# Reviewing a helical minibinder against a phage tail assembly protein

Target, a phage tail assembly protein from Pseudomonadota: MNQTHSQQIIAGHITVQLRQATTFNGVLRDSLTLRAPLVRDIRNAQRLTSDETEREMQLFASLAEVSVAELEGMAWRDYRRLQEAYFRLAADDDTGAGPTAPIAATAG

Starting binder, 76 residues: SDAEELEIEIEILEFFIAMYRRYLRYLRREIERMERNGADEEALEELRRDYAYFAADYARLRRRLAEVLEELAEAQ

A model of the two together, with the target as the first chain:
Amino acid sequence: MNQTHSQQIIAGHITVQLRQATTFNGVLRDSLTLRAPLVRDIRNAQRLTSDETEREMQLFASLAEVSVAELEGMAWRDYRRLQEAYFRLAADDDTGAGPTAPIAATAG
Amino acid sequence: SDAEELEIEIEILEFFIAMYRRYLRYLRREIERMERNGADEEALEELRRDYAYFAADYARLRRRLAEVLEELAEAQ
């Protein structure tokens, strides 16, 4: 069951295994890693477009340091795995990927 | 300033609320499609669990947004 939802969270990064290898930055990859978003990443994605789907792709492109065009070249099922992994991560306060975790993480 | 920090929090909350709303809509459609087609019960229960989990989180974010908006109104 974990193979259809392959994801790995290490130190605020999310790595998703791709079933169809895809070229990013000139390199054929079988995985894609997203870092936790900064406020700047979110504000930049919102500034670039008003379309919610494009905002998501702009955010993921920034977090993975790839282009939107390269994300558009992903197999659809792999993009869905990326979405699922990110939303599972964003819902968990301990990972730093969601809207509430960065605010609560430094209570010391 | 406090108002500026609240405005930034609102931007972040609205961004995630919109992303959650779209993802929940997708999950609901998938659940409905699988229910109509008699899909594998294990896969269907996984989607229902995910939907419930993200719907609760979505509701929590909506409540936080309402709180921050009230705080911003009081700060101005």
């Amino acid at each position: 069951m974990n193979q259809t939802h392959s994801q790995q969270i290490i130190a605020g990064h999310i790595t998703v295994q791709l079933r169809q290898a895809t070229t990013f930055n000139g390199v054929l990859r079988d995985s894609l890693t997203l870092r936790a978003p900064l406020v700047r990443d979110i504000r930049n994605a919102q500034r670039l477009t008003s379309d919610e789907t494009e905002r998501e792709m702009q955010l993921f492109a920034s977090l993975a340091e790839v282009s939107v065009a390269e994300l558009e070249g992903m197999a659809w099922r792999d993009y869905r795995r990326l979405q699922e992994a990110y939303f599972r991560l964003a819902a968990d306060d301990d990972t730093g990927a969601g809207p509430t975790a960065p605010i609560a993480a430094t209570a010391g | 300033s406090d108002a500026e920090e609240l405005e930034i929090e609102i931007e972040i909350l609205e961004f995630f609320i919109a992303m959650y709303r779209r993802y929940l809509r997708y999950l609901r459609r998938e659940i409905e499609r699988m229910e109509r087609n008699g899909a594998d019960e294990e896969a269907l229960e996984e989607l229902r669990r995910d939907y419930a989990y993200f719907a609760a989180d979505y509701a929590r974010l909506r409540r936080r947004l309402a709180e921050v908006l009230e705080e911003l109104a009081e700060a101005q």

The site is largely helical. Target Val39, Ile42, Leu59, Tyr86 and Phe87 form a nonpolar surface bordered by charged residues, including Arg43, Glu56, Arg80 and Glu84. The binder lays its first helix along this surface, while its second meets the region around target Phe87 and Arg88.

Every structure and outcome here is a model's prediction, not a laboratory measurement. Each variant makes substitutions in the incumbent, the best binder so far, and is compared with it.

## Tyrosine in place of Arg22

As long as this substitution is included, the binder is predicted to underperform the incumbent. Binder Arg22 lies against target Thr53 and forms a salt bridge with Glu56. Tyrosine cannot supply that positive charge, a plausible cause of the loss, though the variant has no reliable pose to inspect.

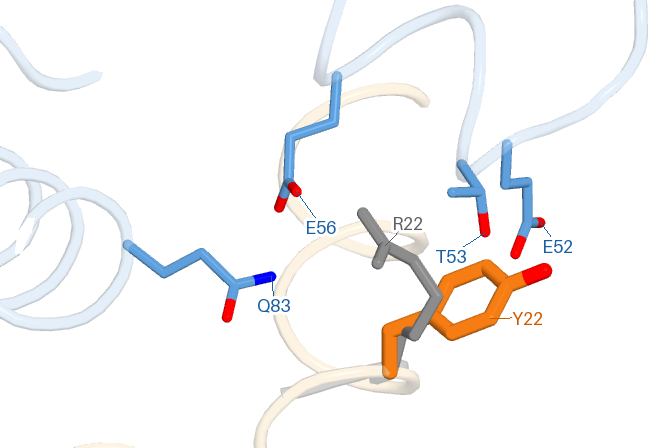
Tyrosine in place of Arg22, overlaid on the earlier pose near target Thr53 and Glu56, with the old side chain gray, the new orange and the target blue. These views use one predicted model apiece and draw its polar contacts as dashes; the discussion ignores those that don't recur across predictions.

## Lysine in place of Ile8, alanine in place of Arg21

With both applied, predicted binding is reduced. Binder Ile8 only grazes target Val39 and Arg43, and Arg21 has no stable partner. Lysine might be repelled by target Arg43, but the variant's placement is uncertain and either substitution could be responsible.

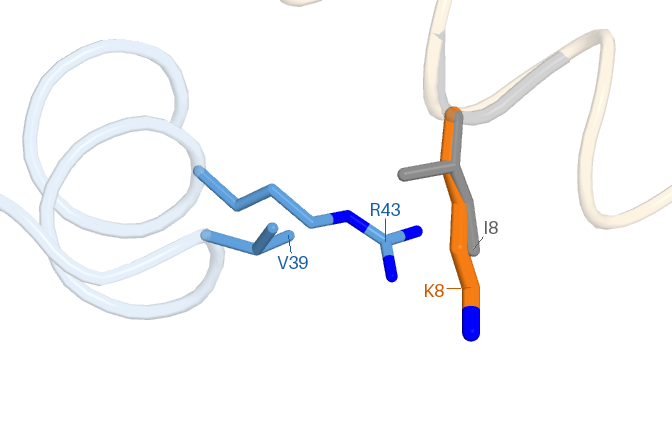
Lysine in place of Ile8, overlaid on the earlier pose beside target Val39 and Arg43.

## Leucine in place of Phe15, glutamine in place of Arg22

The model suggests that this pair lowers affinity. Binder Phe15 nestles among target Ile42, Gln46, Arg55 and Leu59. Leucine offers less surface there, and neutral glutamine gives up the salt bridge to target Glu56. Both could matter, and no dependable pose emerges.

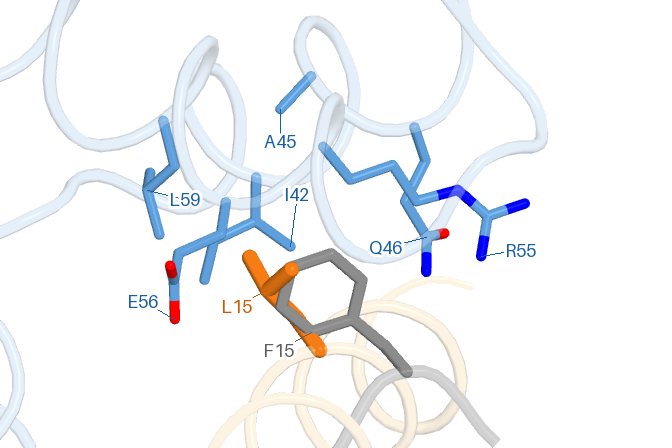
Leucine in place of Phe15, with target Ile42, Gln46, Arg55 and Leu59.

## Isoleucine in place of Phe16

This substitution seems to help predicted binding greatly, and the variant becomes the incumbent. Binder Phe16 touches target Ile42, Tyr86, Gly98 and Pro99, whereas isoleucine keeps only Pro99. Binder Asp57 also loses target Ala91. These contacts do not explain the gain, although a smaller side chain may let the helix settle more comfortably.

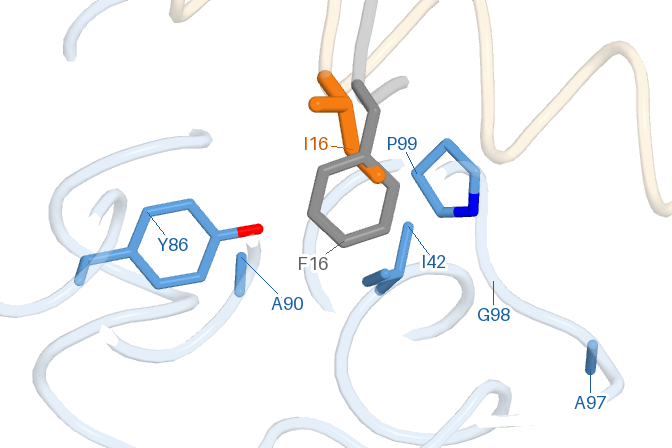
Isoleucine in place of Phe16, with target Ile42, Tyr86, Gly98 and Pro99.

## Arginine in place of Glu5, histidine in place of Tyr23

With these included, the binder is expected to fall far short of the incumbent. Binder Glu5 has no lasting target contact, but Tyr23 rests against target Gln83, Glu84 and Phe87. Shrinking that ring is the likelier cause, though it is not isolated and the model cannot place the variant reliably.

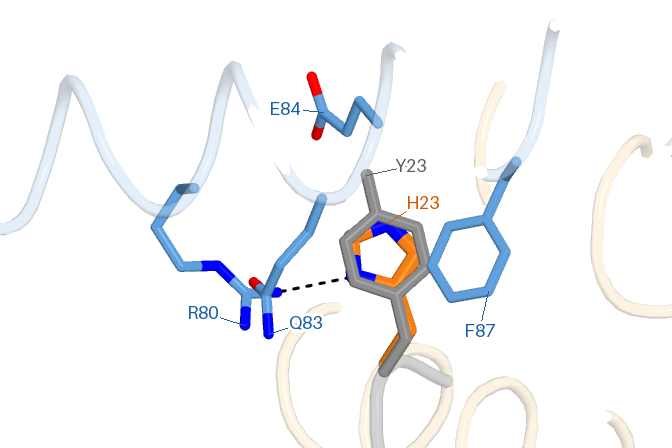
Histidine in place of Tyr23, with target Gln83, Glu84 and Phe87.

## Tyrosine in place of Phe15, valine in place of Ile16

With both applied, computed binding is sharply reduced. Tyrosine adds a hydroxyl where binder Phe15 meets target Ile42, Ala45 and Leu59, while valine shortens the side chain that reaches target Pro99. An unsatisfied hydroxyl or thinner packing could be responsible, but there is no trustworthy pose to check.

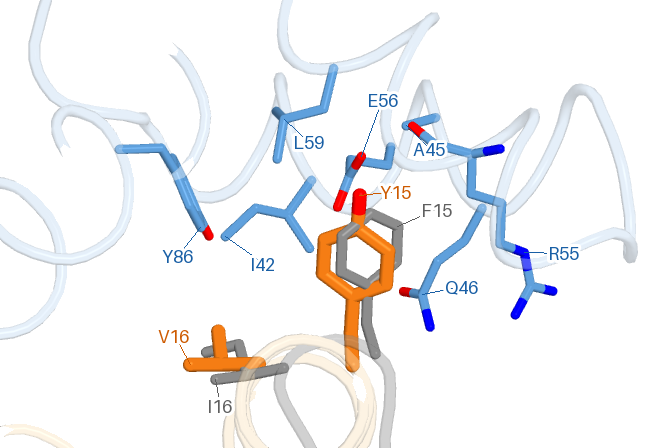
Tyrosine in place of Phe15 and valine in place of Ile16, with target Ile42, Ala45, Leu59 and Tyr86.

## Glutamine in place of Met19

The model suggests that glutamine leaves affinity much lower. Binder Met19 reaches target Glu56, Leu59, Phe60, Tyr86 and Phe87. Glutamine keeps the last two and hydrogen-bonds to Tyr86, while binder Arg22 gains a salt bridge to target Glu52. These polar gains apparently cannot repay the loss of nonpolar packing in a mostly hydrophobic pocket.

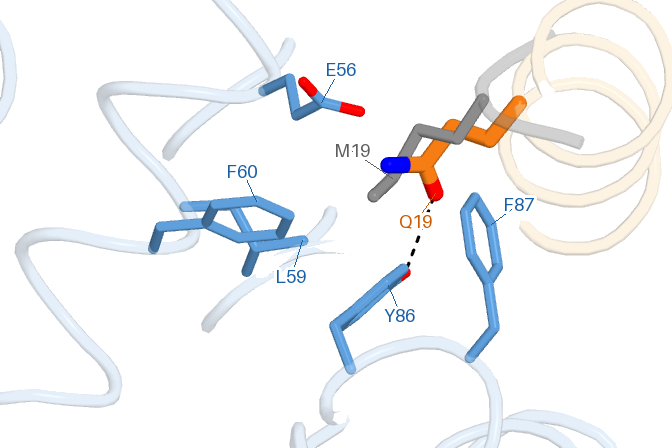
Glutamine in place of Met19, with target Leu59, Phe60, Tyr86 and Phe87.

## Tryptophan in place of Phe15, aspartate in place of Tyr26

This pair seems to help predicted binding substantially, and both substitutions join Ile16 in the new incumbent. Binder Trp15 retains target Ile42, Gln46, Arg55 and Leu59, drops Ala45, and adds a hydrogen bond to Tyr86. Binder Asp26 gives up tyrosine's contact with target Arg80 and finds no stable replacement.

The pose shifts. Binder Ile16 gains target Phe87 and binder Arg22 pairs with target Glu52, while binder Met19 loses target Leu59, and binder Asp50 and Phe54 lose target Arg88. A large ring that also donates a hydrogen bond is an attractive explanation, but the credit belongs to the pair.

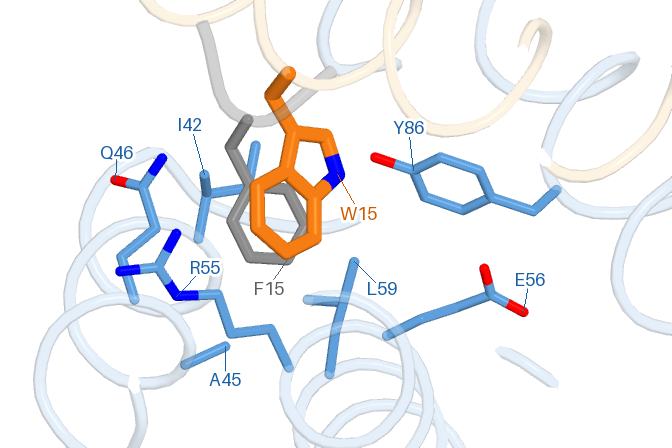
Tryptophan in place of Phe15, with target Ile42, Gln46, Arg55, Leu59 and Tyr86.

## Arginine in place of Glu5, tryptophan in place of Asp26

Carrying both, the binder is predicted to trail the incumbent badly, and its position is unresolved. Neither original residue holds a steady target contact, so lost contacts offer no explanation. Both substitutions remove negative charge, which might matter against an arginine-rich site.

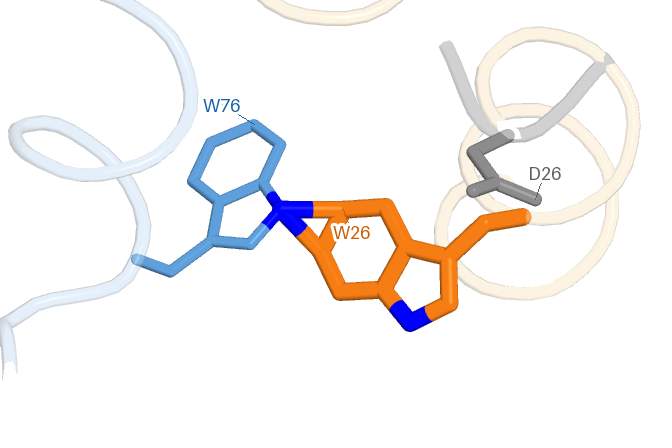
Tryptophan in place of Asp26, with target Trp76.

## Histidine in place of Tyr23, tryptophan in place of Asp26

With these applied, modelled binding is greatly reduced. Binder Tyr23 now lies against target Arg80, Gln83, Glu84 and Phe87 and hydrogen-bonds to Glu84. Histidine probably covers less of this patch, and tryptophan adds bulk one turn away. With no credible pose, their effects remain entangled.

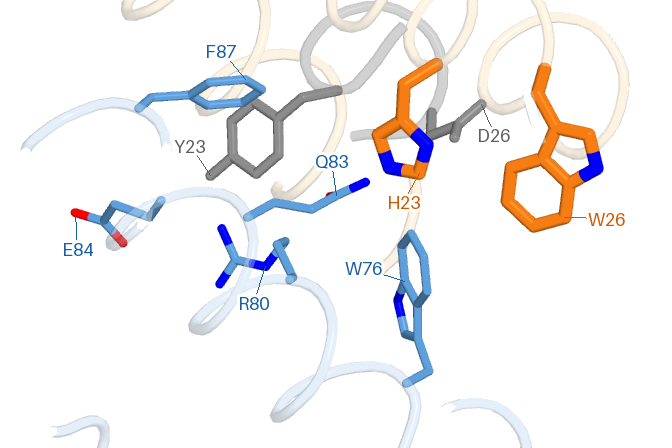
Histidine in place of Tyr23 and tryptophan in place of Asp26, with target Trp76, Arg80, Glu84 and Phe87.

## Tryptophan in place of Asp26, glutamine in place of Phe54

The model suggests that this pair leaves affinity far lower, and it finds no convincing placement. Binder Phe54, on the second helix, covers target Glu84 and Phe87. Glutamine removes that aromatic surface, though the tryptophan may contribute too.

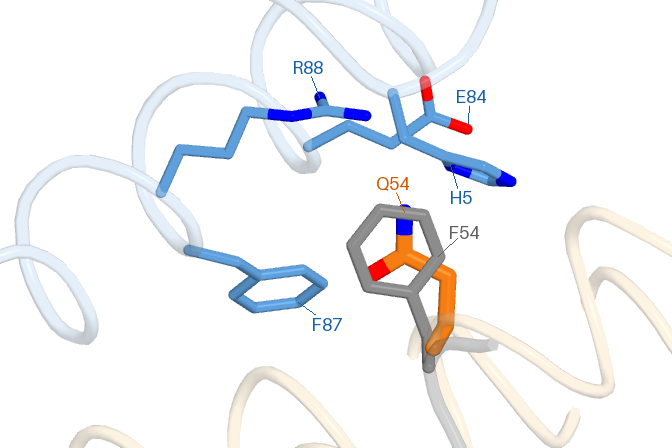
Glutamine in place of Phe54, overlaid on the earlier pose near target Glu84 and Phe87.

## Glutamine in place of Phe54

Alone, this substitution seems to hurt predicted binding. Glutamine merely brushes target Glu84 and Phe87, and new contacts from binder Ile8 to target Val39 and binder Arg64 to target Ile103 do not compensate. The ring therefore appears useful. The loss is milder than in the preceding variant, suggesting that Trp26 carries its own cost there.

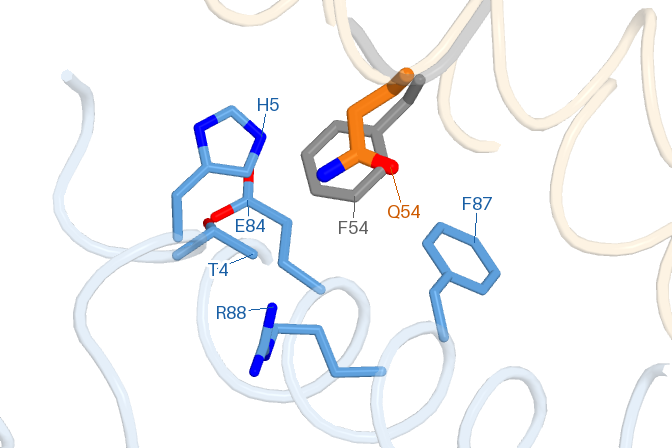
Glutamine in place of Phe54, with target Glu84, Phe87 and Arg88.

## Histidine in place of Tyr23, phenylalanine in place of Leu61

As long as both are included, the binder is expected to underperform the incumbent by a wide margin. Histidine keeps target Phe87 and the hydrogen bond to Glu84 but loses Arg80 and Gln83. Binder Leu61 hardly reaches target Thr100, whereas phenylalanine meets Ala91 and Pro99, and binder Tyr20 gains a hydrogen bond to target Phe87's backbone. Every variant with His23 fares much worse, pointing to tyrosine's broader coverage, though histidine is never tested alone.

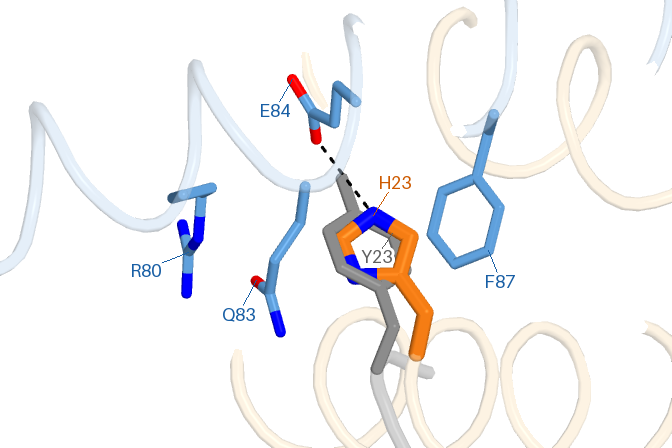
Histidine in place of Tyr23, with target Arg80, Gln83, Glu84 and Phe87.

## Leucine in place of Tyr20, tryptophan in place of Asp26

With both applied, predicted binding is reduced. Leucine preserves the contact with target Phe87, and tryptophan reaches target Arg80. However, the pose shifts, costing binder Glu11 its salt bridge to target Arg43 and binder Ile12 its contact with target Val39. Binder Ile8 and Ile12 meet target Arg43 instead, and Glu11 gains a backbone hydrogen bond with target Gln46. Either substitution could drive this apparently unfavorable exchange.

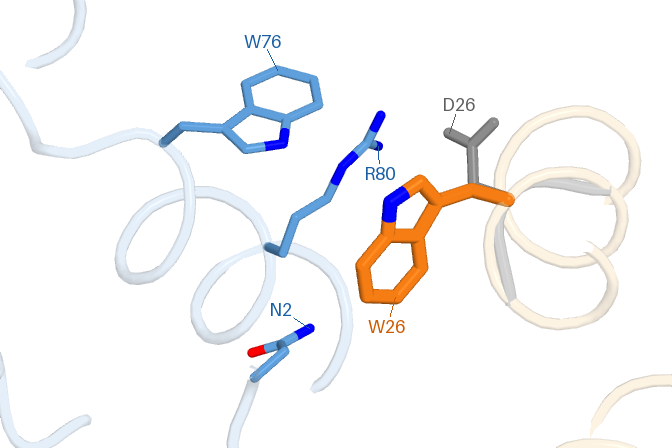
Tryptophan in place of Asp26 near target Trp76 and Arg80, with the old binder overlaid on the new pose.

## Arginine in place of Glu5, arginine in place of Asp50

The model suggests that this pair lowers affinity. Position 5 remains out of steady contact. Binder Asp50 pairs with target Arg80 but sits near the like-charged Glu84, while arginine pairs with Glu84 but approaches target Arg81. Charge reversal thus seems to trade one repulsion for another. The pose also moves, separating binder Ile16 from target Phe87 and bringing binder Ile8 onto target Val39.

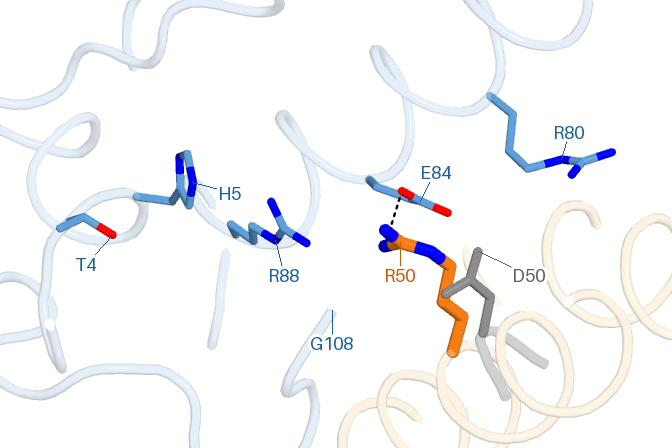
Arginine in place of Asp50, with target Arg80, Glu84 and Arg88.

## Proline in place of Arg22, serine in place of Asp50

This pair seems to hurt predicted binding. Proline forfeits the salt bridges to target Glu52 and Glu56 and probably strains the helix. Serine removes the repulsion from target Glu84, which it only skims, but also the bridge to Arg80. Binder Ile16 again loses target Phe87 as the pose shifts.

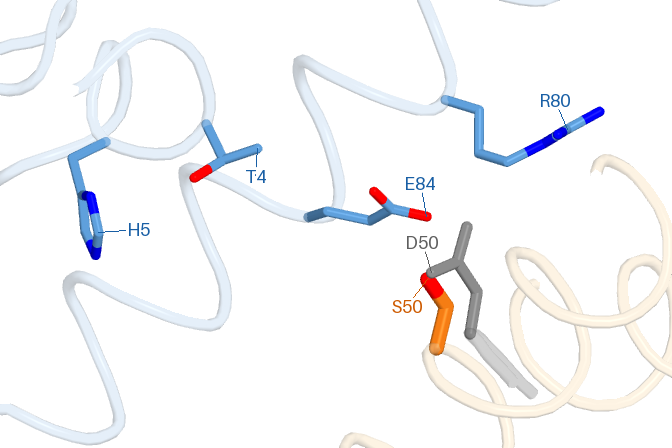
Serine in place of Asp50, with target Arg80 and Glu84.

## The resulting design

The best design overall: SDAEELEIEIEILEWIIAMYRRYLRDLRREIERMERNGADEEALEELRRDYAYFAADYARLRRRLAEVLEELAEAQ

It carries tryptophan in place of Phe15, isoleucine in place of Phe16 and aspartate in place of Tyr26. It is predicted to bind far better than the starting binder, with a confidently modelled interface.

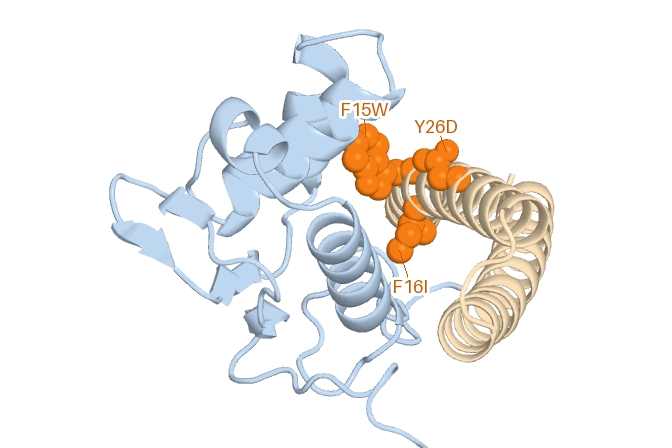
The final complex, with the target pale blue, the binder pale orange and the substituted side chains as orange spheres.

## What the predictions favor

The predictions favor a hydrophobic face on the binder's first helix. Trp15 suits the pocket by target Ile42 and Leu59 and hydrogen-bonds to Tyr86, though it is tested only alongside Asp26. Position 16 favors isoleucine over phenylalanine, and position 19 favors nonpolar methionine against target Phe60, Tyr86 and Phe87. Binder Tyr23 and Phe54 supply aromatic cover for target Glu84 and Phe87.

Around this core, the modelled interface matches charges: binder Arg22 with target Glu52 and Glu56, and binder Glu11, Glu46 and Asp50 with target Arg43, Arg81 and Arg80, respectively. Of these, only Arg22 is tested alone.

The predictions argue against glutamine at binder positions 19 or 54 and against replacing Arg22. With less certainty, because they occur only in pairs, they also disfavor His23, Trp26, Arg5, leucine or tyrosine at 15, and arginine or serine at 50. A new hydrogen bond or salt bridge appears to be poor compensation for lost packing in the core.